# Designing a minibinder for a metal-sulfur cluster assembly factor

How does a small helical protein grip a surface where acidic side chains lie among nonpolar ones? Covering nonpolar groups is generally favorable, but taking water from a charge is costly unless a partner replaces it. Our target, a bacterial metal-sulfur cluster assembly factor, poses this problem to a 71-residue binder.

Target sequence: MPAESGAPPDAVWDALQRVTDPELPVSIVDLGMVYAVAVYEGGRVAIDLTFTSIGCPGMEMILEDVRAAIEAVPGVTDVAIEIVWSPPWTKARLTTRGRRLLQASGLSL

Starting binder: LSREIREFLKDFKKNPEKYRKFFRENYGLYREYRKLKKRGGDSKLLAKLKRELSEYFKMYLLYKLAMIAEN

Modelled complex:
Amino acid sequence: MPAESGAPPDAVWDALQRVTDPELPVSIVDLGMVYAVAVYEGGRVAIDLTFTSIGCPGMEMILEDVRAAIEAVPGVTDVAIEIVWSPPWTKARLTTRGRRLLQASGLSL
Amino acid sequence: LSREIREFLKDFKKNPEKYRKFFRENYGLYREYRKLKKRGGDSKLLAKLKRELSEYFKMYLLYKLAMIAEN
Repeated sequence: MPAESGAPPDAVWDALQRVTDPELPVSIVDLGMVYAVAVYEGGRVAIDLTFTSIGCPGMEMILEDVRAAIEAVPGVTDVAIEIVWSPPWTKARLTTRGRRLLQASGLSL
Repeated sequence: LSREIREFLKDFKKNPEKYRKFFRENYGLYREYRKLKKRGGDSKLLAKLKRELSEYFKMYLLYKLAMIAEN
């Protein structure tokens, strides 16, 4: 893995872990919405992000929160977020923690 | 809650544009609420907006949980 001169990849993932859906207290990471993170020399970060459905009413706010969280990571100079729909999101992408949190909220998974 | 999610899905499948219109119509107020909440000021206005958006919060949550369950 290159890029000790920019943002460390773990710090980027930790920042993403703190971003939740506006109304679900579950991280977008635990919802399986982060498909890829690339950290380049010079502190450029590229994120492939998806949503649980095309009509997600919180999409714009989540994008704003992701950008803000990553921009706050020391060493980050630029953030590129691409919304990707392939492969389509399914609940199989939930982490063990994400599934547990949603089940505690009464959702049968 | 599982019953509410199933009932939401049934109605959503019959009337999807009803819900898209609801979300669209309330988005501006919801966005202002989120901005105010992030700033942390004016607790009286925040409480007023929270009350005005109570159906939006419920419907958003049901929508998200329903979409997760369906996919």

All structures and outcomes here are computed, not measured. Each round edits the binder, working from the best design so far.

## Round 1

Problem: If we change phenylalanine 23 to tyrosine, arginine 34 to isoleucine and glutamate 70 to leucine, does the binder hold on any differently?

Solution: Yes, its predicted hold is far worse. Originally, Phe23 rests against target Pro57, and Arg34 forms a salt bridge with target Asp65. Isoleucine cannot supply that charge, but the variant has no reliable modelled placement, so the cause stays uncertain.

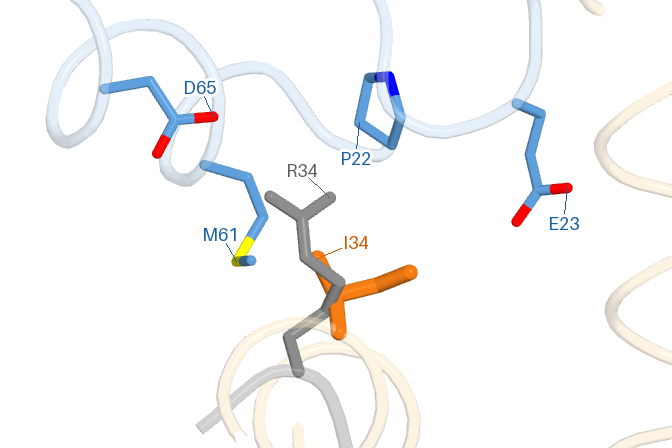
Arginine 34 (gray) to isoleucine (orange), with target Pro22, Glu23, Met61 and Asp65 in blue. These views use one predicted model apiece and draw its polar contacts as dashes; only those that persist from model to model count as bonds in the text.

## Round 2

Problem: Is changing tyrosine 30 to phenylalanine, tyrosine 63 to phenylalanine and isoleucine 68 to serine predicted to be an improvement?

Solution: No, a large step backward, with no dependable bound structure. The original tyrosines hydrogen-bond to the target, while Ile68 nestles against target Thr52, Trp89, Leu102 and Leu107. Losing the hydroxyls, the nonpolar bulk or both could be responsible.

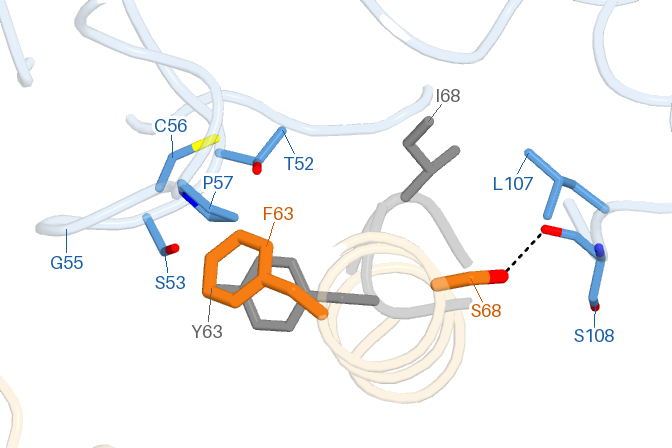
Isoleucine 68 to serine and tyrosine 63 to phenylalanine, with target Thr52, Ser53, Pro57 and Leu107.

## Round 3

Problem: Any binding penalty from arginine 34 to tryptophan with asparagine 71 to aspartate?

Solution: Yes, a large predicted penalty. Arg34 pairs with target Asp65, and Asn71 hydrogen-bonds to the backbone of target Thr52. Both edits shift charge in the negative direction, which may suit this acidic site poorly, though the new complex is too uncertain to inspect.

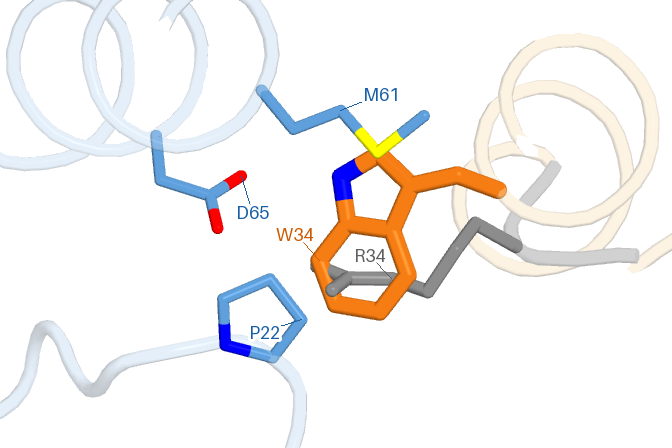
Arginine 34 to tryptophan, with target Pro22, Met61 and Asp65.

## Round 4

Problem: Does tyrosine 27 to valine with lysine 64 to arginine enhance affinity?

Solution: No, predicted affinity is comparable, and the starting design stays. Arg64 reproduces lysine's contacts, including the salt bridge to target Asp21. Val27 gives up a hydrogen bond to target Glu60 and only grazes target Met61, suggesting that this tyrosine is dispensable.

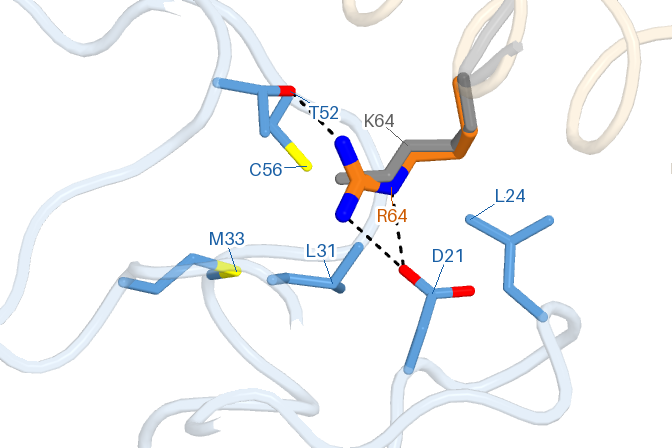
Lysine 64 to arginine, with target Asp21, Leu24, Thr52 and Cys56.

## Round 5

Problem: If we change phenylalanine 57 to arginine and alanine 69 to leucine, does the binder's hold change?

Solution: Yes, it is predicted to hold far better, and both edits carry forward. On the binder's third helix, Phe57 simply lies against target Glu23, whereas arginine adds a salt bridge. Leu69 keeps the backbone hydrogen bond to target Lys91 and reaches target Leu107, which binder Ile68 releases. Charge pairing and nonpolar contact may both contribute.

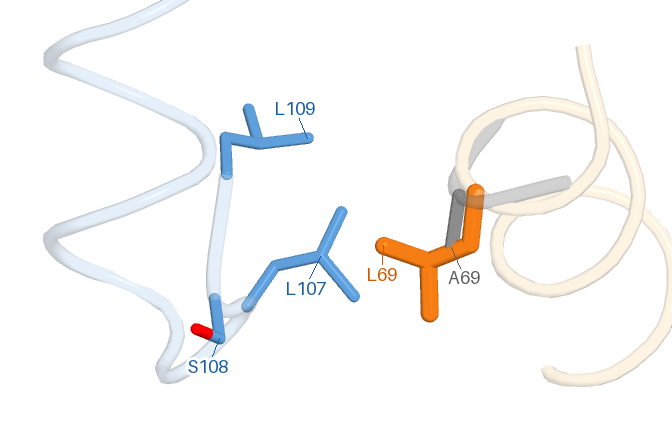
Alanine 69 to leucine, with target Leu107, Ser108 and Leu109.

## Round 6

Problem: Are arginine 31 to glycine, tyrosine 60 to arginine and tyrosine 63 to leucine predicted to improve on the best design so far?

Solution: No, they are a major setback. Gly31 loses the salt bridge to target Glu64. Arg60 pairs with target Asp21 but abandons the ring's broad contact with target Pro22, Glu23, Pro57 and Gly58. Leu63 retains only target Pro57. A new charge pair apparently cannot repay these losses.

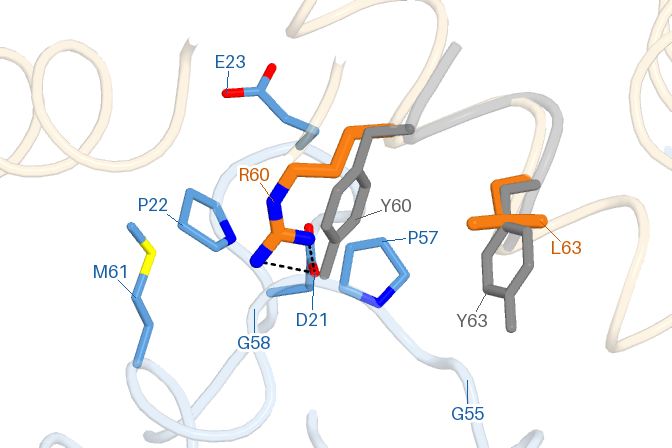
Tyrosine 60 to arginine and tyrosine 63 to leucine, with target Asp21, Pro22, Gly55 and Pro57.

## Round 7

Problem: Any binding penalty from serine 2 to asparagine, tyrosine 27 to leucine and lysine 64 to methionine?

Solution: None; the prediction is a bonus, and all three carry forward. Where Ser2 has no lasting contact, Asn2 hydrogen-bonds to target Gly106 and Ser108. Leu27 and Met64 shed polar interactions but stay against target Met61 and Leu24, respectively. The new hydrogen bonds may help, although no edit is isolated.

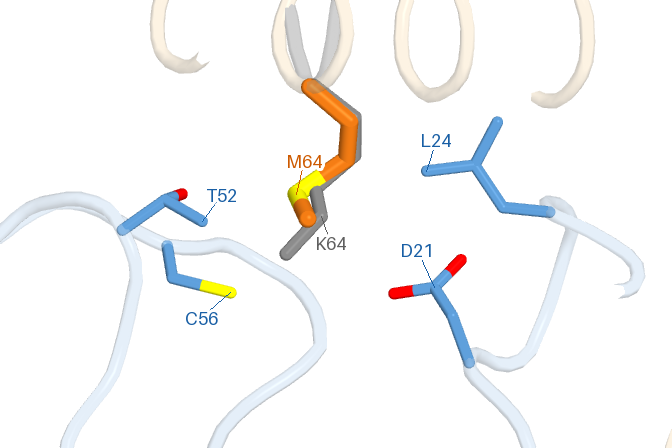
Lysine 64 to methionine, with target Asp21, Leu24, Thr52 and Cys56.

## Round 8

Problem: Do phenylalanine 23 to leucine, tyrosine 30 to lysine and asparagine 71 to aspartate enhance affinity?

Solution: No, predicted affinity is greatly diminished, and no trustworthy binding arrangement emerges. Before the edits, Tyr30 covers target Pro22, Glu23 and Met61, Phe23 meets target Pro57, and Asn71 touches target Trp89. Removing the rings or adding an acid could each be costly.

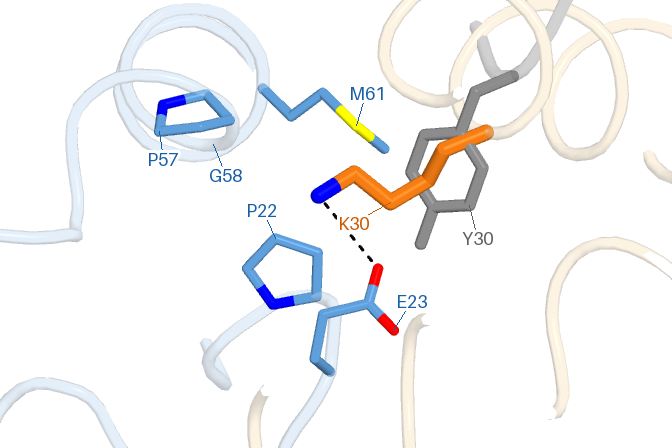
Tyrosine 30 to lysine, with target Pro22, Glu23 and Met61.

## Round 9

Problem: If we change arginine 34 to methionine and isoleucine 68 to leucine, does the binder grip differently?

Solution: Yes, its predicted grip is far weaker. Met34 still touches target Met61 but loses target Pro22 and the salt bridge to target Asp65. Leu68 keeps isoleucine's partners. Suspicion therefore falls on losing arginine, as in rounds 1 and 3, though leucine's different branching could matter too.

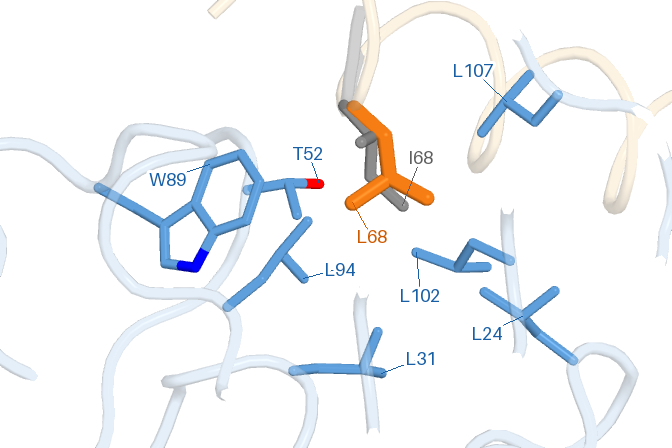
Isoleucine 68 to leucine, with target Trp89, Leu102 and Leu107.

## Round 10

Problem: Would tyrosine 30 to phenylalanine with tyrosine 60 to glutamate be a predicted improvement?

Solution: No, a step backward. Phe30 preserves the ring contacts but loses the hydrogen bond to target Glu23. Glu60 covers less of the target and puts a negative charge beside target Asp21, formerly a hydrogen-bond partner. Repulsion is a plausible contributor.

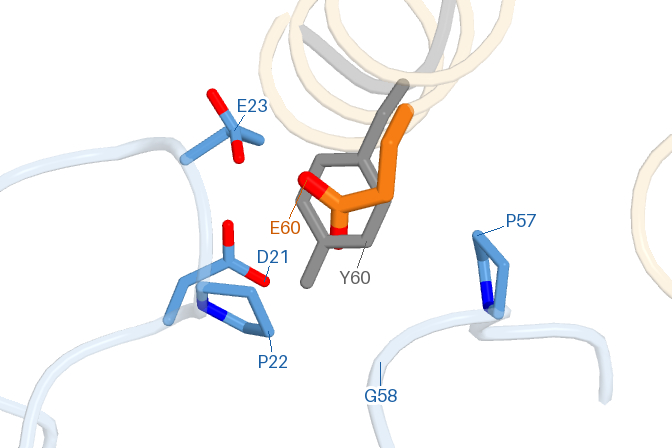
Tyrosine 60 to glutamate, with target Asp21, Glu23 and Pro57.

## Round 11

Problem: Any binding penalty from lysine 21 to arginine, leucine 27 to alanine and arginine 31 to lysine?

Solution: None is predicted, and no bonus either, so the edits are dropped. Binder position 21 makes no persistent contact either way. Ala27 no longer reaches target Met61, while Lys31 also leaves it but pairs with target Glu60 as well as Glu64. Gains and losses may cancel.

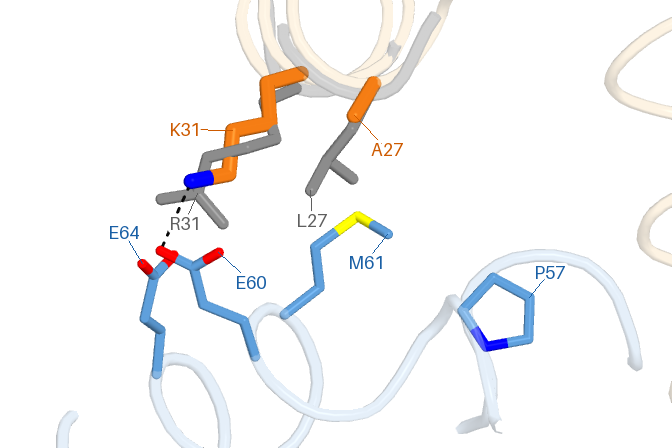
Arginine 31 to lysine and leucine 27 to alanine, with target Glu60, Met61 and Glu64.

## Round 12

Problem: Does methionine 64 to glutamine enhance affinity over the best design so far?

Solution: No, computed affinity is comparable, and methionine stays. Glutamine trades nonpolar contact with target Leu24 for hydrogen bonds to target Asp21 and Thr52. This mixed neighborhood seems to accept either chemistry.

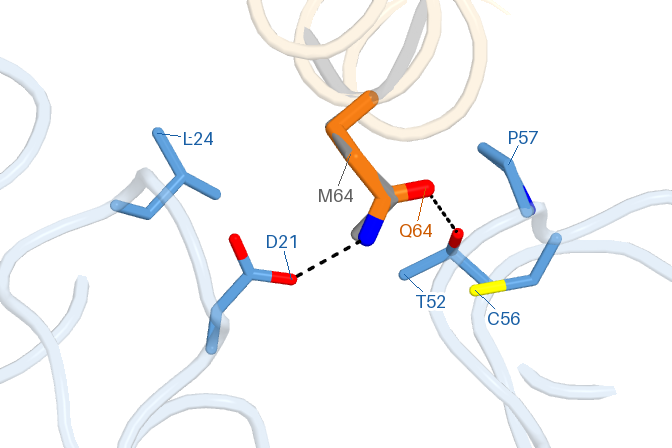
Methionine 64 to glutamine, with target Asp21, Leu24 and Thr52.

## Round 13

Problem: With leucine 1 to methionine, asparagine 2 to histidine and phenylalanine 23 to valine, does the binder hold on differently?

Solution: Yes, its predicted hold weakens. Met1 only brushes target Gly106, where leucine sits closely. His2 keeps a hydrogen bond to the target backbone at Ser108 but loses the one at Gly106. Val23 still meets target Pro57 with a smaller side chain. A looser binder tip or the missing ring could explain the decline.

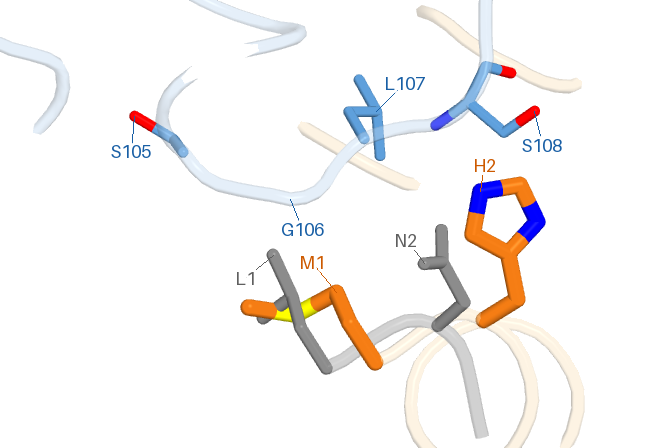
Asparagine 2 to histidine and leucine 1 to methionine, with target Ser105, Gly106 and Ser108.

## Round 14

Problem: Is arginine 31 to lysine alone predicted to improve on the best design so far?

Solution: Yes, an improvement, and it carries forward. From the second helix, Lys31 keeps target Met61 and Glu64 as partners and adds a salt bridge to target Glu60, although binder Lys38 lets go of target Asp65. Lysine may fit between the glutamates better. Its companions in round 11, most plausibly Ala27, apparently masked this benefit.

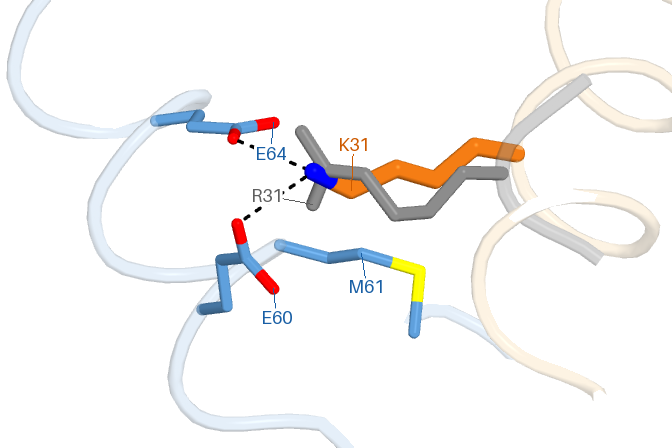
Arginine 31 to lysine, with target Glu60, Met61 and Glu64.

## Round 15

Problem: Any binding penalty from tyrosine 63 to phenylalanine?

Solution: Neither penalty nor bonus is predicted, so tyrosine stays. Hydrogen bonds to target Ser53 and Gly55 disappear, but the ring remains against target Gly55, Cys56 and Pro57. The hydroxyl looks optional, though binder Lys38 regains its salt bridge to target Asp65 and might compensate.

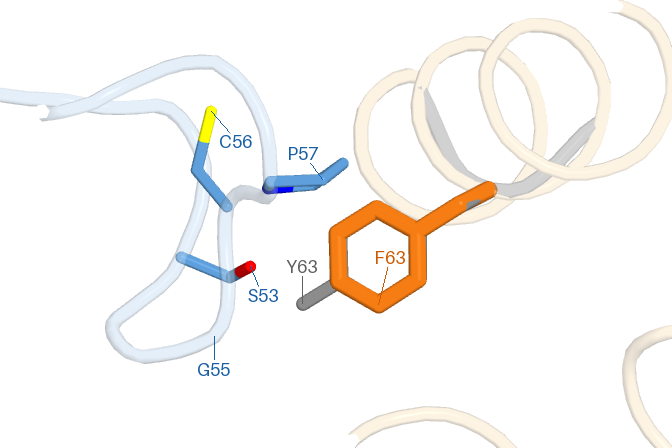
Tyrosine 63 to phenylalanine, with target Ser53, Gly55, Cys56 and Pro57.

## Round 16

Problem: Do lysine 38 to arginine and leucine 45 to arginine enhance affinity?

Solution: No, predicted affinity is comparable, and neither is kept. Arg38 gains a salt bridge to target Asp65, while binder position 45 remains without a stable partner. Binder Arg34 already engages that aspartate, perhaps leaving little to gain.

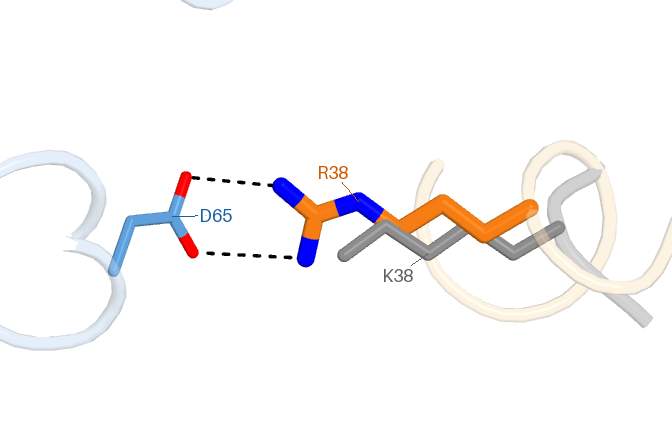
Lysine 38 to arginine, with target Asp65.

## What the predictions favor

The best design overall comes from round 14 and is predicted to bind far better than the start. It carries the new residues Asn2, Leu27, Lys31, Arg57, Met64 and Leu69.

Final binder: LNREIREFLKDFKKNPEKYRKFFRENLGLYKEYRKLKKRGGDSKLLAKLKRELSEYRKMYLLYMLAMILEN

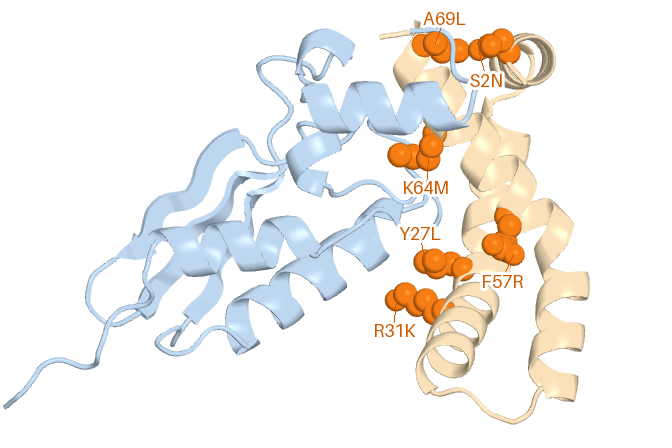
The final complex, with the target pale blue, the binder pale orange and changed side chains as orange spheres.

The predictions favor well-placed positive charges: binder Lys31 between target Glu60 and Glu64, Arg34 at target Asp65, and Arg57 at target Glu23. Only the lysine's benefit is isolated; the others are inferred from combined edits.

They also favor aromatic rings at binder positions 23, 30, 60 and 63, around target Pro22 and Pro57. Nonpolar Ile68 and Leu69 suit the patch of target Trp89, Leu102 and Leu107, while Asn2 and Asn71 offer hydrogen bonds to target loops. Binder position 64 accepts several long side chains, and position 27 seems well served by one that reaches target Met61.

The modelled outcomes argue against replacing binder Arg34, stripping away the interface rings, or placing acids at binder positions 60 and 71.